Scientist: The target is the regulatory protein GemA from Gracilinema caldarium: MESLQKQTWMKLIHTARRQLNLDDEAYRSILQGAAGVASSKDLQTSNQFDEVMKAFKNLGFRYRQKQEVILPNRASKAQIAYIKKLWDLGSRTKTEAGLRHFLQRIAHVDHVNFLTKQQASAVILALQDVTKKAQKEEPNQDSIK

The starting design is an antibody Fv: VH: DVQLQESGPGLVKPSQSLSLTCSVTGYSITSAGNWNWIRQFPGNKLEWMGYIGYDGSTRYNPSLKNRVSITRDTSKNQFFLKLNSVTAEDTARYYCTREILGFDYWGQGTLVTVSA VL: DIVMTQSQKFMSTSVGDRVSITCKASQNVDEFVAWYQQKPGQSPKLLIYSASSRHTGVPDRFTGSGSGTDFTLTINNMKSEDLADYFCQQDNGYPFTFGAGTKLELK

In silico complex, binder last:
């Protein structure tokens, strides 16, 4: 079973290979030099992926965000928005680093955009569980603000 | 609400395997969270041993390399610790815990003594 | 491994005092530090996560602060029921690691 994050990495790396017209030897040399792997399937961390994409950019690759490959099992925009809402409600430190850290611990992904629908549901349930008691402990909030 | 309870033998002989069970009530181990084992040595030092996630993924403390495994039985809502090749230095109180934001629920802990 | 250092093993205090327990990480851990309270014969209990967020049910007299490498747990208006061991723990990187603990004692 491959994560949505890893499938996205593999698709983007192969897009860069096609744009740059890299043959097998050049492609594998770049992977080995940037991340120490022989195949995009062997990437384990976001840092390895970032180093590979830097190398492609140095060779002239120009990435367009709107063309990211999105797998069909991706979390919905509504799920992602709700996760962000629950995070803001339940955490006193409402940072992007904090949310990333939480997602790494629970769902083993580096960002909400890499969540599957099933992973997003699990994250929502976890955040609901920890926030329901926090909401009970803060009773004096006006809803009109 | 959520409760965790450790069970297993309190005495284990050197070179054998330590096996513990964590029974969870009030929350499904497949719903959300990471299910951890943490031990506390004589002298109160705490050591994280590893976890099994709600999705079955595992991660282990490298210091326990190749000796530790964590598994689960989702139908019984239990997860397990196995520690191989134990020595007296593995004598500790073993806790199971849930992790969502911090280790928010702990079992009472079970004392395991490794002695001949 | 990231080493979490609690330089004071024991701290003497009185009821009503403001007590500050410190913890230093051997490298940057951002805000990813938790604090636990452990009374004799009991399991650790979560007080603070993410450096400053109080766990549900924890009294307001417990506050956490810090980021990077230096972290502090502060108990305002110390009560006798707060006499315990206190542990910091980082979860910025694997393996998760704990400080050696600080024991609060009367006087």
């Amino acid at each position: 079973m491959e994560s949505l994050q890893k499938q996205t990495w593999m698709k983007l790396i192969h897009t860069a290979r096609r744009q740059l017209n890299l043959d097998d030897e050049a492609y594998r040399s770049i992977l080995q030099g940037a991340a120490g792997v022989a195949s995009s399937k062997d990437l384990q961390t976001s840092n390895q992926f970032d180093e590979v994409m830097k190398a492609f950019k140095n060779l002239g690759f120009r990435y367009r965000q709107k063309q990211e490959v999105i797998l069909p099992n991706r979390a919905s925009k509504a799920q992602i928005a709700y996760i962000k809402k629950l995070w803001d409600l339940g955490s006193r430190t409402k940072t992007e680093a904090g949310l990333r850290h939480f997602l790494q611990r629970i769902a083993h992904v580096d960002h909400v955009n890499f969540l599957t629908k099933q992973q997003a549901s699990a994250v929502i349930l976890a955040l609901q569980d920890v926030t329901k008691k926090a909401q009970k402990e803060e009773p004096n909030q006006d809803s009109i603000k | 609400d959520v409760q965790l309870q450790e069970s297993g033998p309190g005495l284990v002989k050197p070179s054998q395997s330590l096996s513990l069970t964590c029974s969870v009530t009030g929350y499904s181990i497949t719903s959300a969270g990471n299910w951890n084992w943490i031990r506390q040595f004589p002298g109160n030092k705490l050591e994280w041993m590893g976890y099994i996630g709600y999705d079955g993924s595992t991660r282990y403390n490298p210091s326990l390399k190749n000796r530790v495994s964590i598994t689960r039985d989702t139908s019984k809502n239990q997860f397990f610790l196995k520690l191989n090749s134990v020595t007296a230095e593995d004598t500790a109180r073993y806790y199971c815990t849930r992790e969502i934001l911090g280790f928010d629920y702990w079992g009472q802990g079970t004392l395991v003594t490794v002695s001949a | 491994d990231i080493v979490m250092t609690q330089s004071q093993k024991f701290m003497s205090t009185s009821v009503g005092d403001r007590v500050s327990i410190t913890c230093k990480a051997s490298q940057n851990v951002d805000e990813f530090v938790a604090w636990y309270q452990q009374k004799p014969g009991q399991s650790p209990k979560l007080l603070i996560y993410s450096a400053s967020s109080r766990h549900t049910g924890v009294p307001d007299r417990f506050t956490g602060s810090g980021s990077g490498t230096d972290f502090t747990l502060t108990i305002n208006n110390m009560k006798s029921e707060d006499l315990a061991d206190y542990f910091c723990q980082q979860d910025n990187g694997y393996p998760f690691t704990f400080g050696a603990g600080t024991k609060l004692e009367l006087k």

How does it sit on GemA?

Colleague: Every structure and binding outcome here is a computer prediction, not a measurement. Numbering runs sequentially along each chain; binder residues are marked VH or VL, and the rest are GemA's. In CDR-H3, VH I100 and VH L101 rest on a hydrophobic patch formed by W87, F102, A126 and V130, while VH R98 forms a salt bridge with D129. VL F32 lies against A97, G98 and H101, and VL D91 hydrogen-bonds to H101 and R105.

Scientist: What happens with VL F32L, VL Y49D and VL S50G?

Colleague: VL F32 covers the helix around G98, VL Y49 hydrogen-bonds to the G90 backbone, and VL S50 grazes T93. The variant is predicted to impair binding, so the starting design stays. No reliable pose emerges, though losing two aromatic rings may matter.

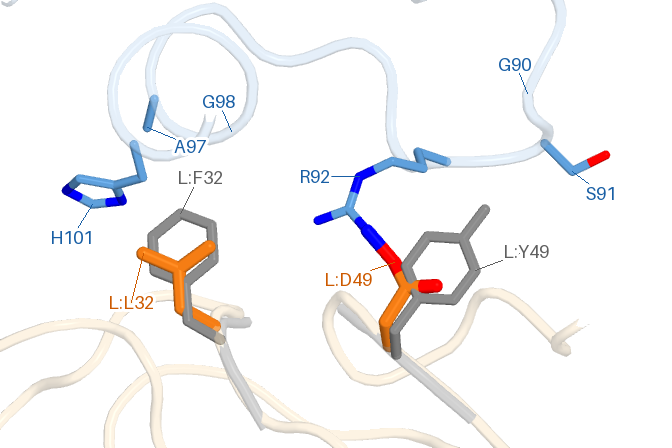
VL F32L and VL Y49D near GemA G90, G98 and H101, with old side chains gray, new ones orange and target residues blue. Throughout, dashed lines are the polar contacts of just the one model drawn; a bond that most other predictions lack is treated as absent in the text.

Scientist: And VH Y27R, VL S53D and VL F96L?

Colleague: The original residues lean on D129, R92 and R105, respectively. These substitutions are predicted to improve binding, and all carry forward. VH R27 forms a salt bridge with D129, VL D53 hydrogen-bonds to S91 and T93, and VL L96 still meets R105, although VL Y49 loses its bond to G90. Better polar pairing probably helps, but no single substitution can take the credit.

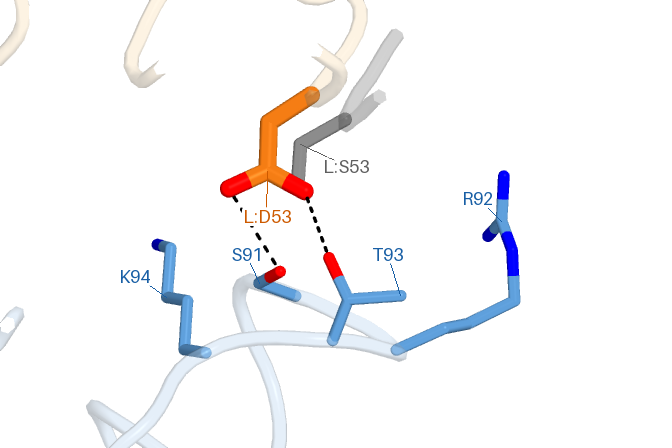
VL S53D beside GemA S91, R92 and T93.

Scientist: What about VH Y51N with VH R98K?

Colleague: VH Y51 brushes R105 and H108, and VH R98 pairs with D129. Against the best design so far, this is predicted to impair binding. VH N51 has no lasting contact, VH K98 hardly reaches D129, and contacts around R105 rearrange. Lysine keeps the charge but may lack arginine's reach and hydrogen-bonding geometry.

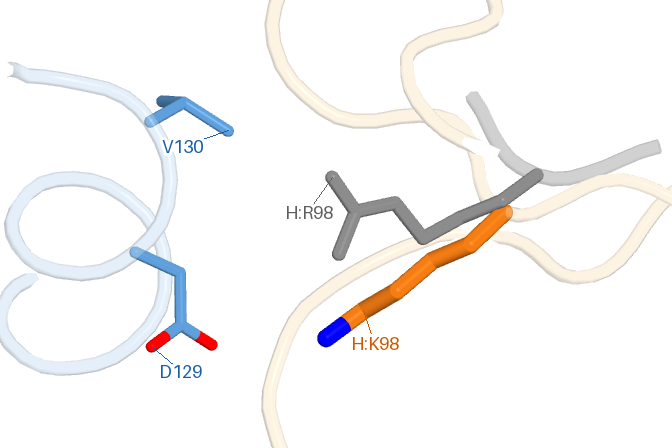
VH R98K beside GemA D129 and V130.

Scientist: Suppose VH G33V, VH E99Y and VH L101F come together?

Colleague: VH G33 skims I106, VH E99 forms a salt bridge with R105, and VH L101 nestles against W87, F102 and V130. The combination is predicted to impair binding severely. Without a dependable pose, removal of the salt bridge is only a possible cause.

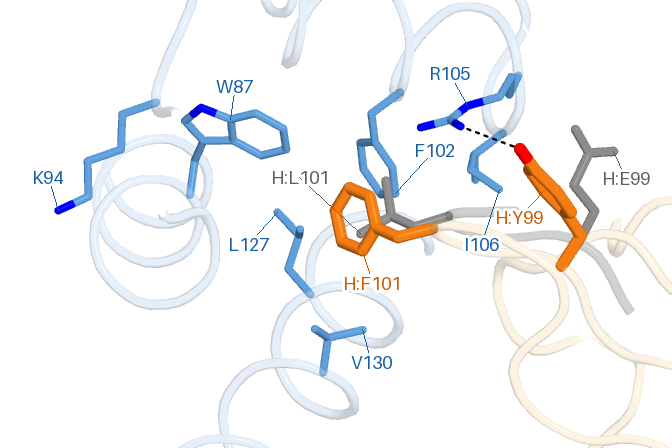
VH L101F and VH E99Y near GemA W87, F102 and R105.

Scientist: How do VH I100Q, VL Y49F and VL D53Y fare?

Colleague: VH I100 sits on F102, A126 and V130, VL Y49 lightly touches G90 and K94, and VL D53 bonds to S91 and T93. A large impairment of binding is predicted. The new contacts are too uncertain to explain it.

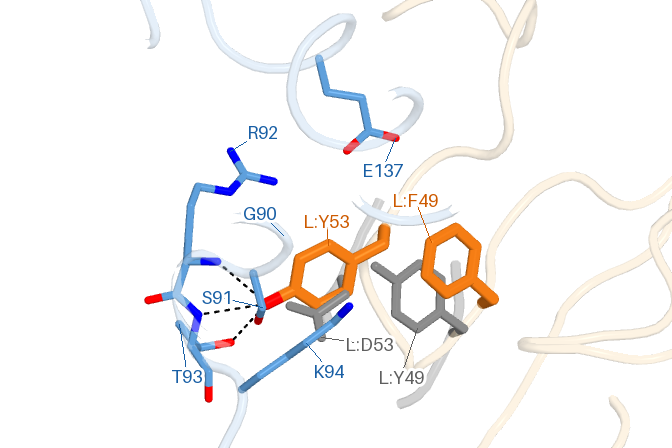
VL D53Y and VL Y49F along GemA G90 to K94.

Scientist: And VH G33L with VH I100M?

Colleague: VH G33 is just within reach of I106, and VH I100 occupies the hydrophobic patch. This pair is predicted to impair binding greatly. There is no trustworthy pose to interpret, but hydrophobic side chains at both positions evidently aren't enough.

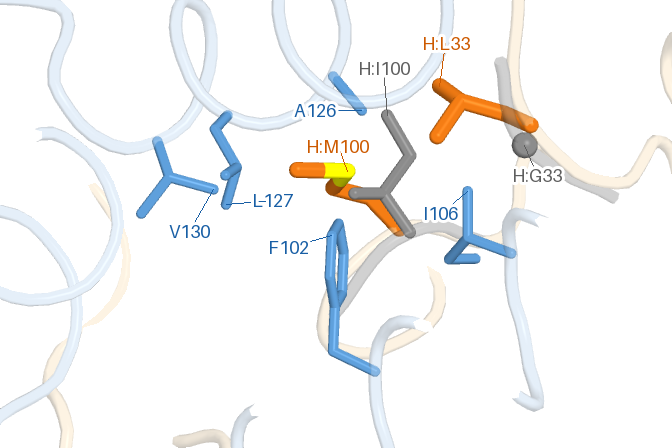
VH I100M and VH G33L near GemA F102, I106 and A126.

Scientist: What does VH D55I do alongside VH L101F?

Colleague: VH D55 hydrogen-bonds to H108, and VH L101 contacts W87, F102 and V130. The prediction is impaired binding. VH F101 keeps those neighbors and adds L127, while VH I55 only grazes Q119. The lost hydrogen bond may outweigh the extra packing.

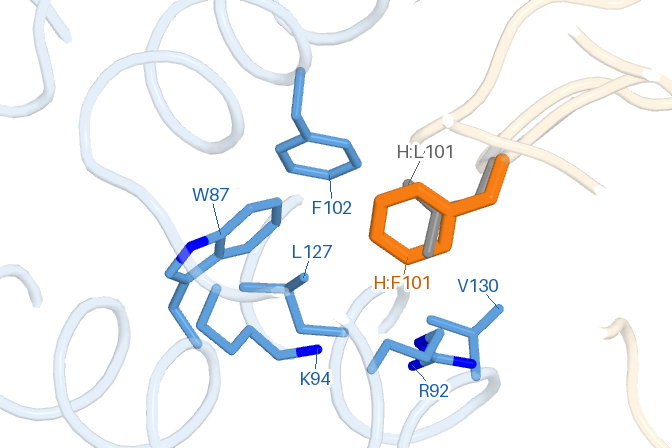
VH L101F among GemA W87, F102, L127 and V130.

Scientist: How about VH N34V and VH Y54F?

Colleague: VH N34 hydrogen-bonds to the R105 backbone and to H108, and VH Y54 rests on A122. Replacing them is predicted to impair binding. VH V34 meets I106, VH F54 touches I106, Q119 and A122, and VH D55 loses its bond to H108. Nonpolar contact seems a poor trade for hydrogen bonds here.

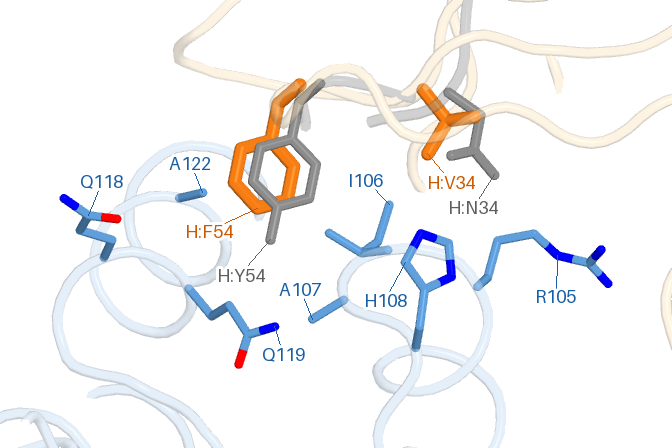
VH Y54F and VH N34V near GemA I106, H108 and A122.

Scientist: What follows from VH A32S, VH Y54K and VL F32I?

Colleague: VH A32 touches A122 and A126, VH Y54 shares A122, and VL F32 covers G98 and H101. Predicted binding is sharply impaired, and no credible pose results. Polar groups beside GemA's alanines, or the loss of flat rings, could be responsible.

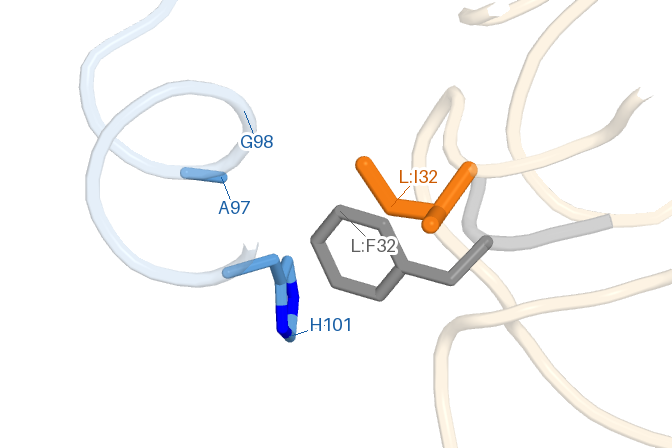
VL F32I beside GemA A97, G98 and H101.

Scientist: And VH R27Y with VH I100G?

Colleague: VH R27 pairs with D129, while VH I100 lies against F102, A126 and V130. The variant is predicted to impair binding heavily. Its placement is uncertain, but removing both a charge and a whole side chain plausibly weakens two neighboring anchors.

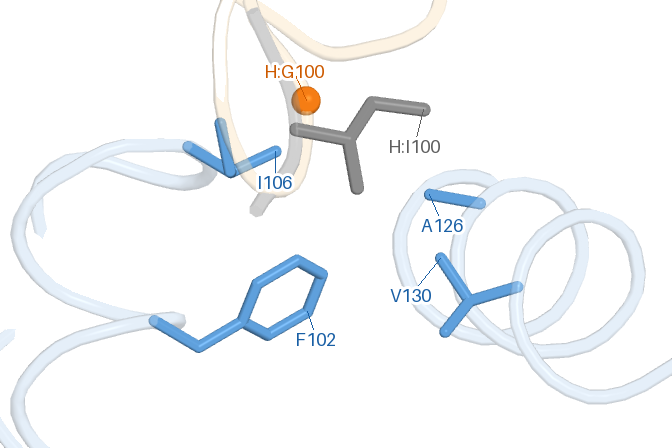
VH I100G near GemA F102, A126 and V130.

Scientist: What about VH G33F with VH I100N?

Colleague: VH G33 again offers only a glancing contact with I106, and VH I100 rests on F102, A126 and V130. Together the substitutions are predicted to improve binding, and both join the best design so far. VH F33 lies over A126 and D129, while VH N100 touches A126 and hydrogen-bonds to its backbone. Elsewhere, VL D53 switches from S91 and T93 to R92. The ring may supply packing while the short amide finds a backbone partner, a fit the earlier replacements perhaps couldn't achieve. Neither substitution appears alone.

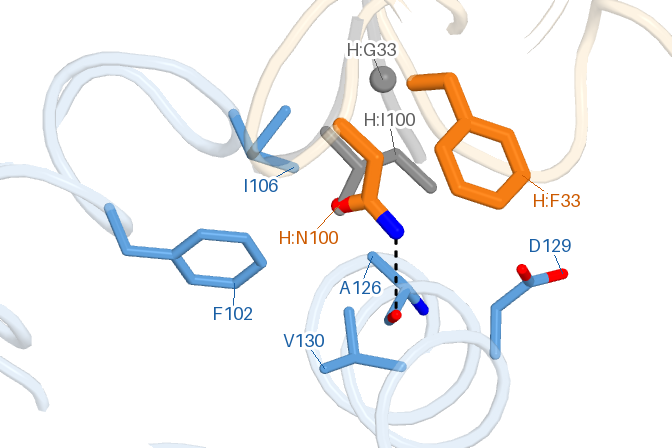
VH I100N and VH G33F near GemA A126, D129 and V130.

Scientist: How does VH S57G with VH L101F turn out?

Colleague: VH S57 scarcely touches H108, and VH L101 sits among W87, F102 and V130. Binding is predicted to improve, so both are kept. VH G57 makes no stable contact, VH F101 additionally reaches L127, VH A32 gains L125, and VH Y54 gains I106 and Q118. Phenylalanine probably fills the patch more fully. Its earlier setbacks may reflect the accompanying substitutions or different neighbors.

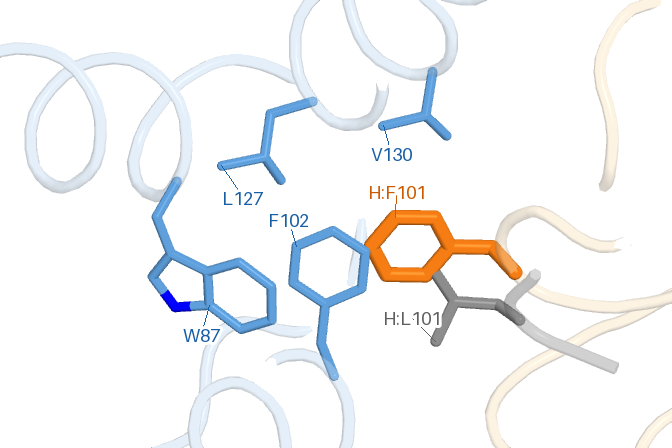
VH L101F with GemA W87, F102, L127 and V130.

Scientist: And VH Y105H with VL Y49W?

Colleague: VH Y105 brushes K133, and the framework residue VL Y49 now leans on R92. This is predicted to impair binding strongly. VH H105 has no persistent contact, and VL W49 only skims G90, S91 and V130. VL D53 also loses a bond to the T93 backbone, so tryptophan may be too bulky beside this loop.

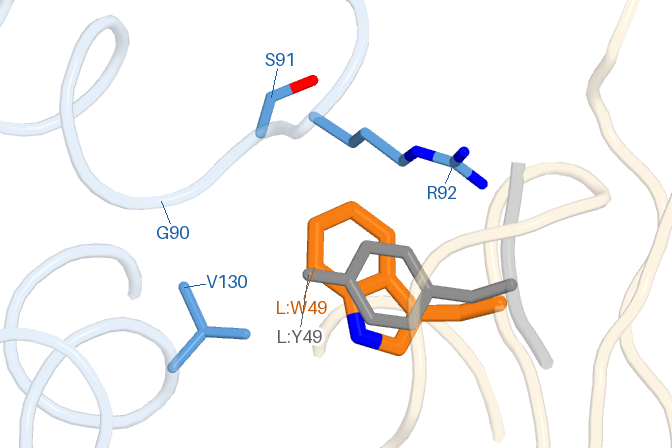
VL Y49W near GemA G90, S91, R92 and V130.

Scientist: What happens with VL F32G and VL D53Y?

Colleague: VL F32 covers A97, G98 and H101, while VL D53 touches R92 and bonds to T93 through both its side chain and its backbone. A major impairment of binding is predicted. The pose shifts, VL G32 loses steady contact, and VL Y53 retains the loop contacts except the backbone bond. The missing phenyl ring looks the likelier cause, though it isn't isolated.

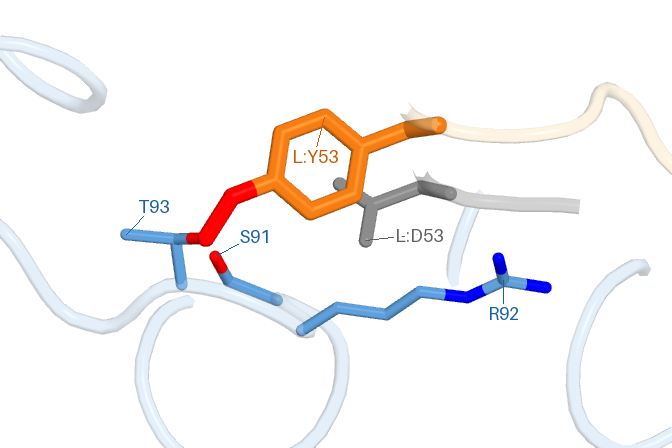
VL D53Y beside GemA S91, R92 and T93.

Scientist: How about VH S31Y, VH A32G and VH F101E?

Colleague: VH S31 grazes A122 and L125, VH A32 sits against both, and VH F101 fills the hydrophobic patch. The set is predicted to impair binding drastically. No pose is convincing, but burying a carboxylate among nonpolar side chains would probably be costly.

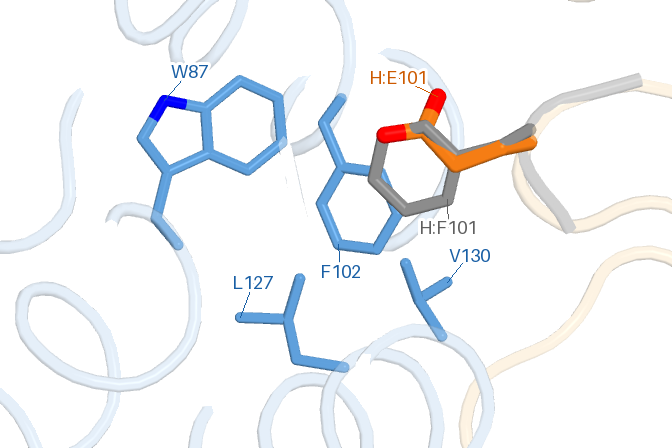
VH F101E among GemA W87, F102, L127 and V130.

Scientist: Which design is best overall?

Colleague: It carries VH Y27R, VH G33F, VH S57G, VH I100N, VH L101F, VL S53D and VL F96L. Its interface is confidently modelled, and its predicted binding is far better than the starting design's. The sequence is: VH: DVQLQESGPGLVKPSQSLSLTCSVTGRSITSAFNWNWIRQFPGNKLEWMGYIGYDGGTRYNPSLKNRVSITRDTSKNQFFLKLNSVTAEDTARYYCTRENFGFDYWGQGTLVTVSA VL: DIVMTQSQKFMSTSVGDRVSITCKASQNVDEFVAWYQQKPGQSPKLLIYSASDRHTGVPDRFTGSGSGTDFTLTINNMKSEDLADYFCQQDNGYPLTFGAGTKLELK

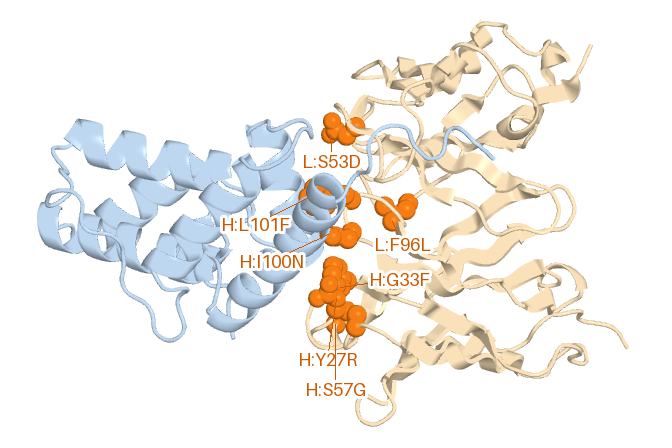
The final complex, with GemA pale blue, the binder pale orange and side chains that differ from the start as orange spheres.

Scientist: So what does GemA want from a binder?

Colleague: The predictions favor a large hydrophobic side chain at VH 101, facing W87, F102, L127 and V130, with VH F33 and VH N100 together over A126. Around that core, they favor arginines at VH 27 and VH 98 for D129, acidic residues at VH 99 and VL 91 for R105, and hydrogen-bonding side chains at VH 34, VH 55 and VL 53. The rings of VL F32, VL Y49 and VH Y54 look worth keeping.

They argue against a charge at VH 101, a smaller residue at VL 32, tryptophan at VL 49, and trading hydrogen bonds near H108 for nonpolar contact. Because every variant combines substitutions, these preferences are best supported in the combinations described.